Side-chain replacements in a nanobody against a BRCT domain

The target is a BRCT domain-containing protein from a Gammaproteobacteria bacterium.

Target sequence: MWEDKIDQLRIAGATYCLTGDFVSGDRDAVDMMLRCLGATTSTSVNRSVDYLVIGTLASHDWLYTSHGRKIEKALHLKREGSPIAVITERTLLKHTRQLTNPV

Starting nanobody, numbered sequentially like the target: QVQLAESGGGLVQPGGSLRLSCSASGGTDSIIVMGWYRQAPGKQRELVASIVMGGEVRTNYADSVKGRFTISRDNVEKRVYLEMNNLKPEDTAVYYCNAFSEEGNYWGQGTQVTVSS

All structures and outcomes here are computed, and none has been tested by experiment.

Would Ser50→Asn in the binder's CDR2 disrupt binding to the target? No, it is predicted to enhance binding. Serine only grazes the target's helical Met32 and Cys36, whereas the longer asparagine rests against Cys36, probably filling a small gap. This becomes the best design so far.

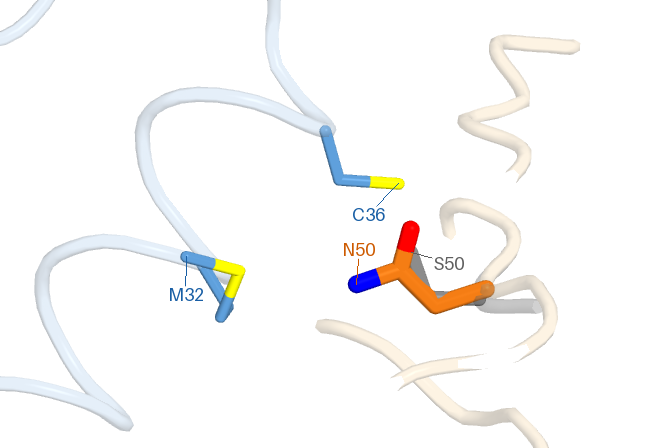
Ser50→Asn beside target Met32 and Cys36, with the old side chain gray, the new one orange and target residues blue. Dashes in these pictures mark polar contacts in a single prediction; a bond that most other predictions lack is treated as absent in the text.

Would Ile32→Pro/Ser101→Asn likely compromise the binder's hold? Yes, severely in the prediction, and both are dropped. Ile32 in CDR1 lies against the target's Met33 and Thr96, while Ser101 in CDR3 skims its Ser24. The variant finds no reliable placement. Proline could distort the loop and remove a hydrophobic contact, but either replacement may be responsible.

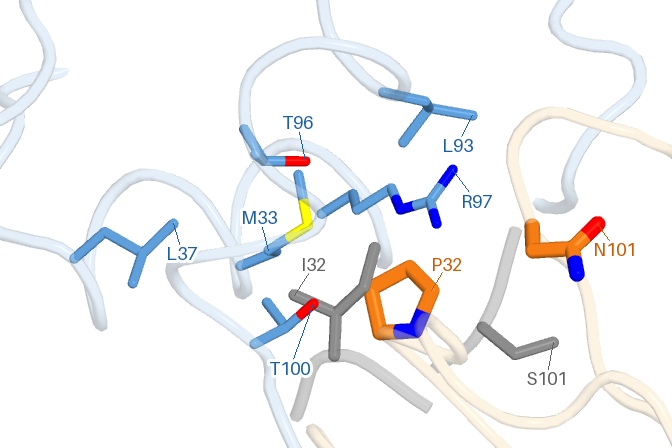
Ile32→Pro/Ser101→Asn with target Met33, Leu37, Leu93, Thr96 and Arg97.

Would Ser30→Thr/Ile31→Arg in CDR1 hurt how the binder sticks? Yes, it is predicted to hurt badly, and neither is kept. Both original residues brush the target's Arg97, and Ile31 also its Thr100. Afterward the model cannot settle on a complex. A new positive charge near Arg97 might be repelled, though this pair does not isolate that effect.

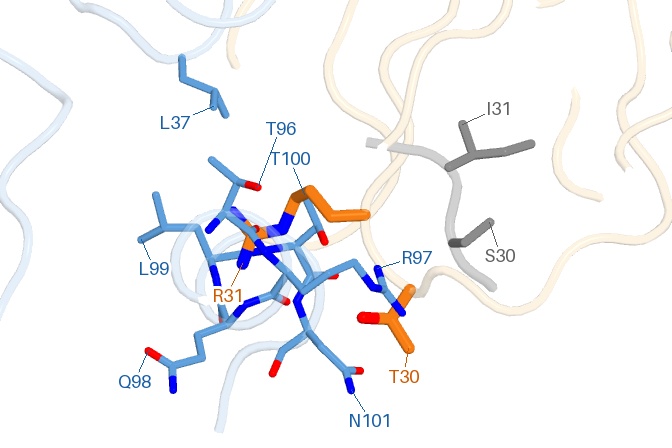
Ser30→Thr/Ile31→Arg laid onto the earlier pose, near target Thr96, Arg97 and Thr100.

Does Gly55→Phe in CDR2 lose or gain affinity relative to the best design so far? It loses a great deal of predicted affinity. Glycine lightly touches the target's Leu99 and Thr100, and with phenylalanine no dependable pose emerges. The ring may not fit, or the loop may need glycine's backbone freedom. Gly55 stays.

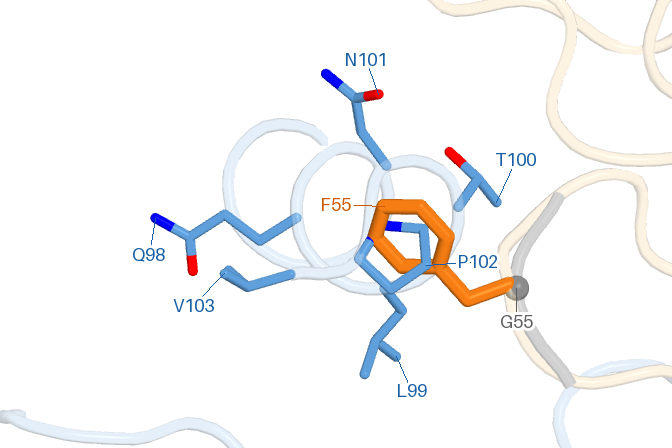
Gly55→Phe laid onto the earlier pose, near target Leu99, Thr100 and Asn101.

How does Arg58→Asp in CDR2 alter the interaction? The predicted interaction is greatly diminished, so arginine stays. It leans on the target's Leu37, presumably through the hydrocarbon part of its long side chain. Aspartate is short and oppositely charged, and the variant cannot be placed with confidence.

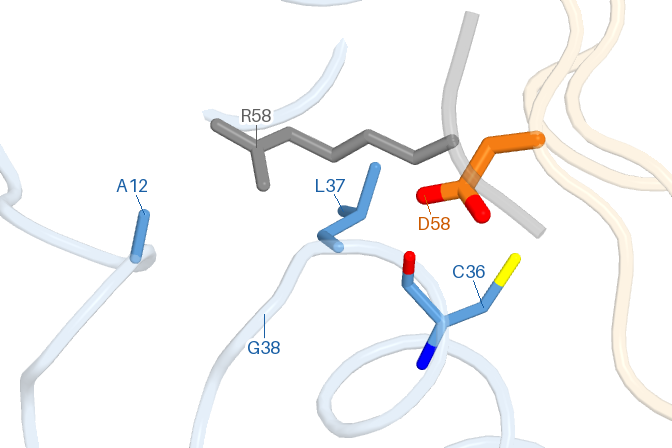
Arg58→Asp near target Ala12, Cys36, Leu37 and Gly38.

Would Ser30→Phe/Val52→Ala disrupt binding? No, modelled binding improves, and both replacements are carried forward. In CDR1, Phe30 lies against the target's Arg97, which serine only brushed, and aromatic rings generally pair well with arginine. In CDR2, Ala52 gives up most of valine's contact with the target's Cys36 and Leu37. The new ring may outweigh that loss, but neither change is tested alone.

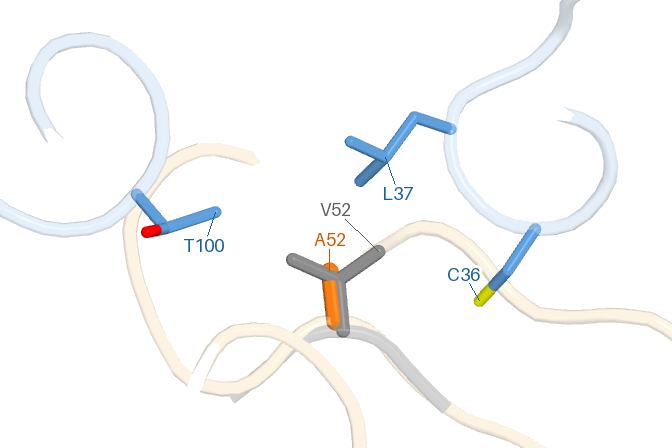
Val52→Ala near target Cys36, Leu37 and Thr100.

Would Asp29→Gly in CDR1 compromise the hold? Unlikely, as the predicted hold stays about the same. Aspartate makes a backbone hydrogen bond to the target's loop residue Asn101, while glycine has no lasting contact. That bond seems dispensable in this design. The best design so far keeps Asp29.

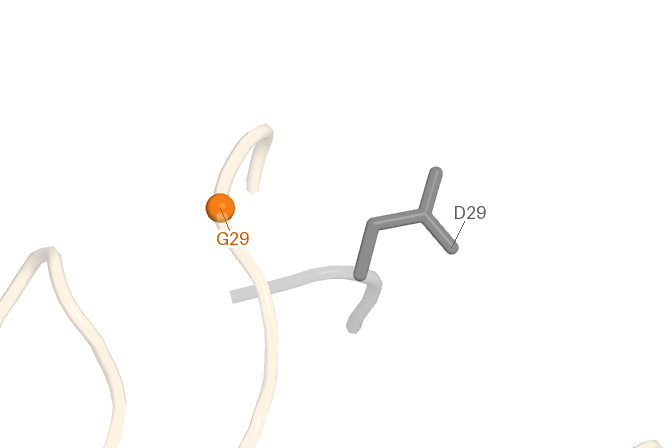
Asp29→Gly, with the old binder laid onto the new pose and no target residue close enough to draw.

Would Asn105→Arg in CDR3 hurt how the binder sticks? Yes, it is predicted to hurt, and is set aside. Arginine gains a salt bridge to the target's Asp26 and contact with its Ala29, but loses asparagine's backbone-to-backbone hydrogen bond with target Ser24. The binder's Asp29 also lets go of target Asn101. An exposed charge pair may be poor compensation for a bond that positions the loop.

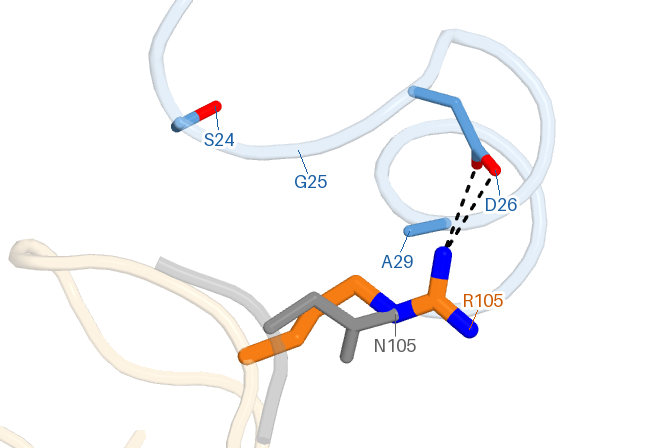
Asn105→Arg near target Ser24, Gly25, Asp26 and Ala29.

Does Asn50→Ile lose or gain affinity? Neither, to judge by the prediction, and Asn50 remains. Isoleucine meets the target's Cys36 as asparagine does, although the bond from binder Asp29 to target Asn101 disappears. Filling this space may matter more than polarity.

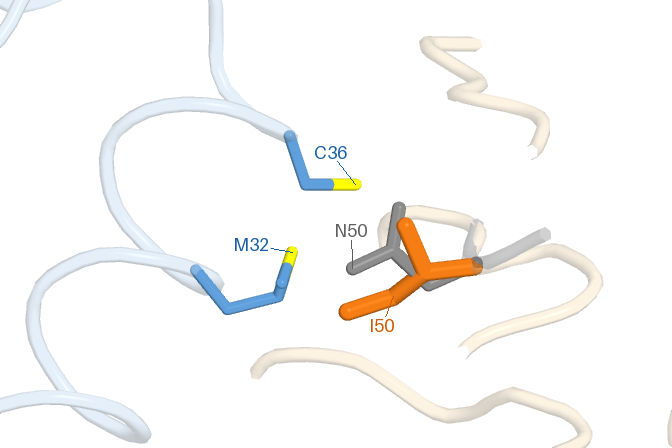
Asn50→Ile beside target Met32 and Cys36.

How does Phe100→Ile/Glu102→Met in CDR3 alter the interaction? It is sharply diminished in the model, and both are discarded. Phe100 covers the target's Ser24, Ala29, Val30, Met33 and Leu93, while Glu102 touches its Leu93 and forms a salt bridge with its Arg97. The variant has no convincing pose. Reshaping a hydrophobic contact and removing a charge could each contribute.

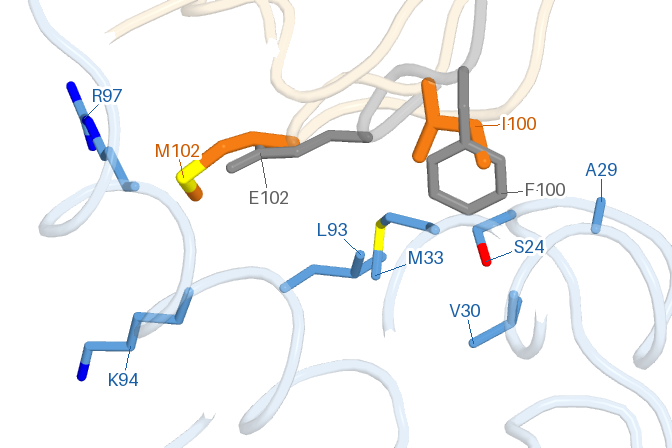
Phe100→Ile/Glu102→Met near target Ala29, Val30, Met33, Leu93 and Arg97.

Would Phe100→Met/Gly104→Met in CDR3 disrupt binding? Yes, predicted binding is heavily disrupted, so neither is adopted. The binder trades its ring on the patch around target Met33 for a flexible chain, and adds bulk where Gly104 skims target Ser24. No trustworthy complex results, and this round alone cannot say which change is responsible.

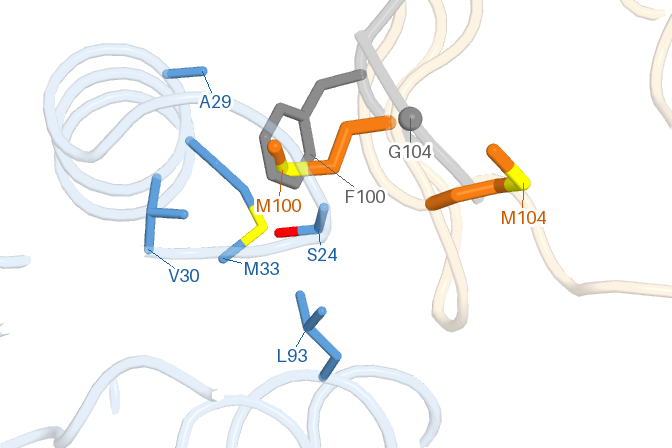
Phe100→Met/Gly104→Met near target Ser24, Ala29, Val30, Met33 and Leu93.

Would Asp29→Ser/Glu103→Tyr compromise the hold? Unlikely, since the modelled hold tightens, and both join the best design so far. Ser29 only grazes the target's Asn101, to which aspartate was hydrogen bonded, and CDR3 position 103 has no steady contact before or after. The binder's framework Asn60 newly meets target Cys36, but the contacts do not clearly explain the gain.

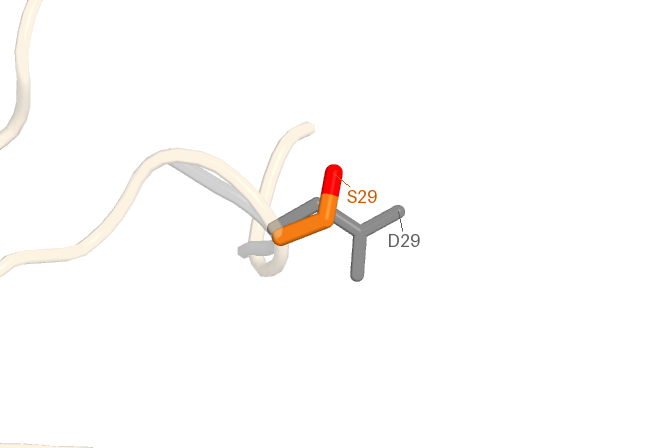
Asp29→Ser, with no target residue close enough to draw.

Would Phe100→Met on its own hurt how the binder sticks? No, it is predicted to help, and is kept. Methionine retains the target's Ala29, Val30 and Met33 while giving up its Ser24 and Leu93. A flexible, unbranched chain may fit this helix face more comfortably. That casts suspicion on Gly104→Met in the earlier pair, although positions 29 and 103 of the binder have also changed since.

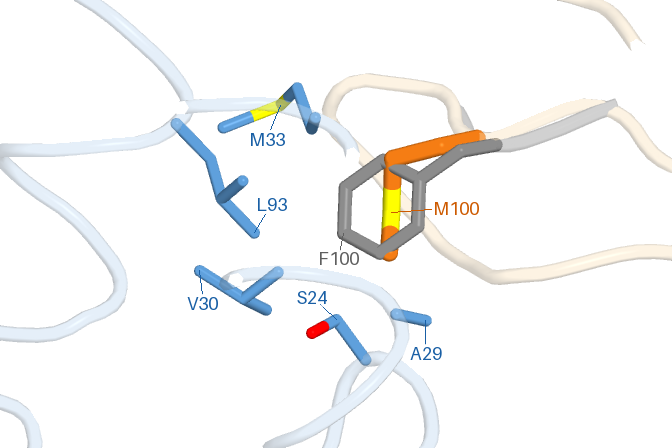
Phe100→Met near target Ser24, Ala29, Val30, Met33 and Leu93.

Does Thr28→Ser/Ser29→Ala in CDR1 lose or gain affinity? Predicted affinity falls steeply, and both are rejected. In the best design so far, Thr28 brushes the target's Asn101 and Ser29 makes a backbone hydrogen bond to it. Neither new residue stays in contact. Binder Ile32 also loses target Arg97, binder Glu102 loses target Lys94, and binder Gly55 loses its backbone bond with target Thr100. Since glycine was tolerated at position 29, this wider shift may matter more than the Asn101 bond.

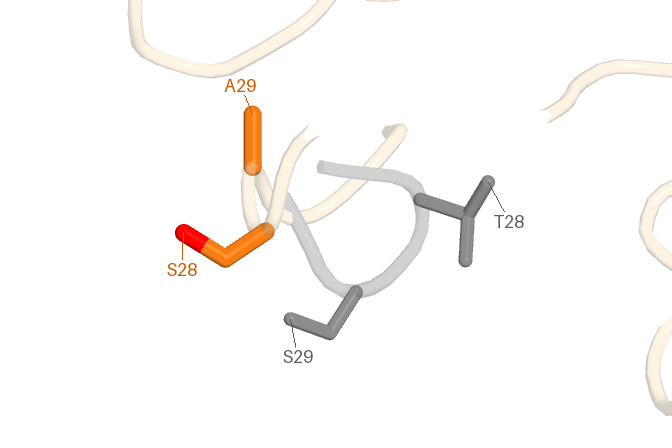
Thr28→Ser/Ser29→Ala, with the old binder laid onto the new pose and no target residue close enough to draw.

How does the reversal Tyr103→Glu alter the interaction? The computed interaction is much diminished, so tyrosine stays. It now lightly touches the target's Arg90, whereas glutamate finds no steady partner despite its complementary charge. The binder's Ser29, Ile32 and Glu102 also lose target Asn101, Arg97 and Leu93, respectively. Tyrosine may act indirectly by steadying CDR3, and may have contributed to the gain when it first arrived.

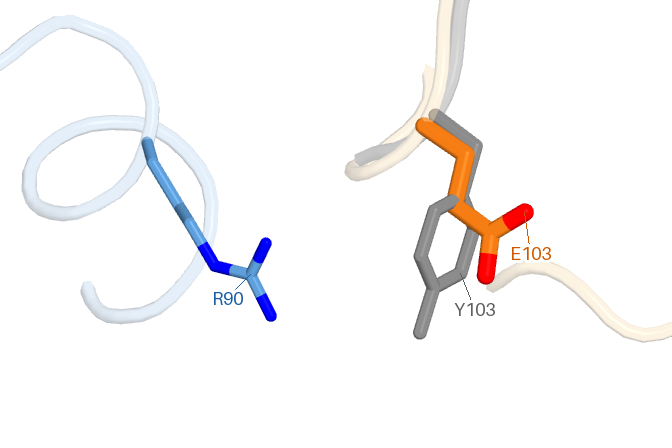
Tyr103→Glu near target Arg90.

Would Glu102→Asp disrupt binding? Yes, the model predicts a large loss, and Glu102 is retained. Glutamate forms salt bridges with the target's Arg90 and Arg97 and lies along its Leu93 and Lys94. Aspartate keeps only Leu93 and the Arg97 bridge, and binder Gly55 loses its bond with target Thr100. With the same charge but one carbon fewer, aspartate seems too short to span both arginines.

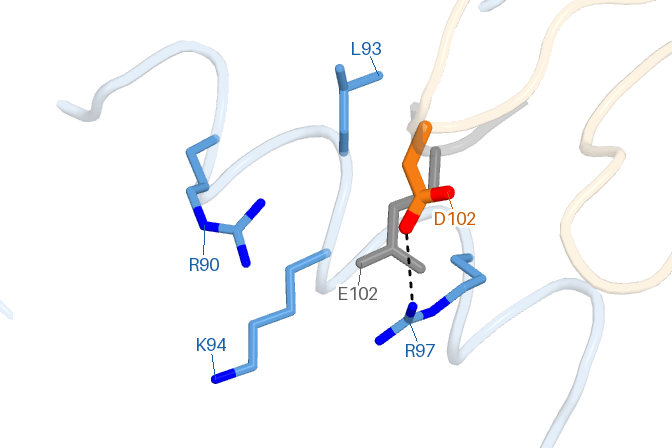
Glu102→Asp near target Arg90, Leu93, Lys94 and Arg97.

Would Asn50→Val compromise the hold? Yes, the predicted hold weakens, and asparagine stays. By now Asn50 hydrogen bonds to the backbone of target Met32 as well as meeting Cys36. Valine touches both but cannot make that bond. The binder's Val33 and Asn60 also lose target Cys36, and its Ile32 loses target Thr100. Since isoleucine was tolerated in an earlier design, valine's shorter reach may matter alongside the missing bond.

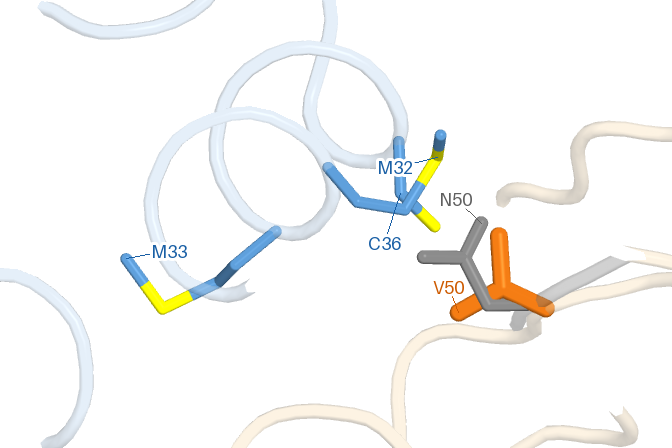
Asn50→Val beside target Met32, Met33 and Cys36.

Would Arg58→Gly hurt how the binder sticks? Yes, it is predicted to hurt, and is not kept. Glycine gives up the contact with target Leu37 and merely skims Cys36, while binder Ile32 loses target Thr100. Together with the larger loss for aspartate, this suggests that the site favors a long side chain and may dislike negative charge.

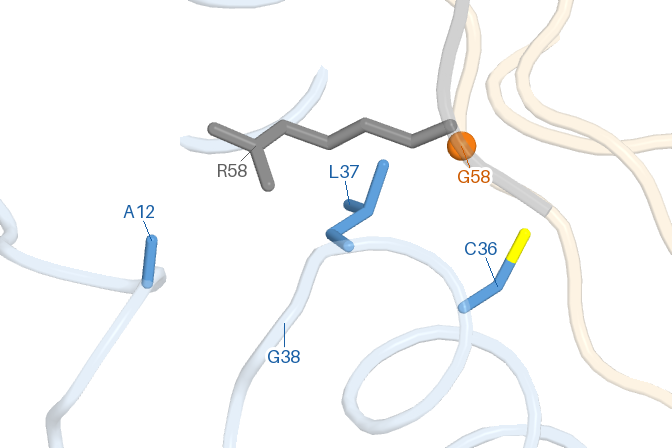
Arg58→Gly near target Ala12, Cys36, Leu37 and Gly38.

The best design overall carries Asp29→Ser/Ser30→Phe/Ser50→Asn/Val52→Ala/Phe100→Met/Glu103→Tyr. It is predicted to bind far better than the starting nanobody, with a confidently modelled interface.

Final sequence: QVQLAESGGGLVQPGGSLRLSCSASGGTSFIIVMGWYRQAPGKQRELVANIAMGGEVRTNYADSVKGRFTISRDNVEKRVYLEMNNLKPEDTAVYYCNAMSEYGNYWGQGTQVTVSS

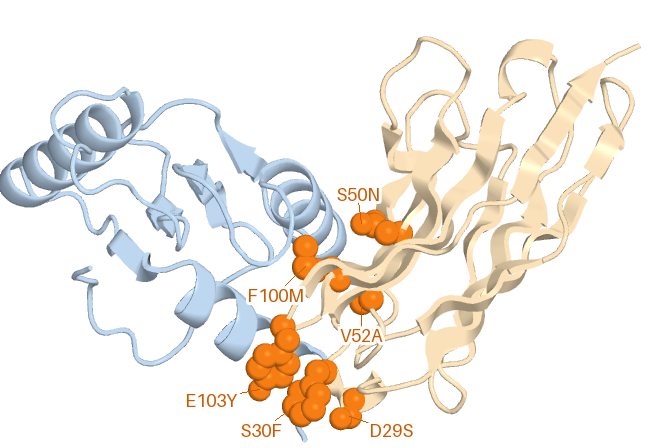
The final complex, with the target pale blue, the binder pale orange and side chains that differ from the start as orange spheres.

What does this target want from a binder? The predictions favor close, largely nonpolar cover of its helix from Ala29 to Leu37. The binder supplies this with Met100, Ile32, Val33 and framework Leu47, helped by Asn60, a long Arg58 and an Asn50 that can also bond to the target's backbone. On the target's positively charged helix around Arg90 and Arg97, they favor a glutamate at binder position 102, long enough to reach both arginines, with Tyr103 next door and possibly the ring of Phe30 against Arg97. At the edges, they favor preserving the backbone bonds from binder Gly55 to target Thr100 and from binder Asn105 to target Ser24.

The predictions disfavor short side chains at binder positions 58 and 102, valine at 50, glutamate at 103, arginine at 105 and a bulky ring at 55. The evidence against changing the binder's Thr28, Ile31, Ile32, Ser101 or Gly104 comes only from paired replacements and is less certain.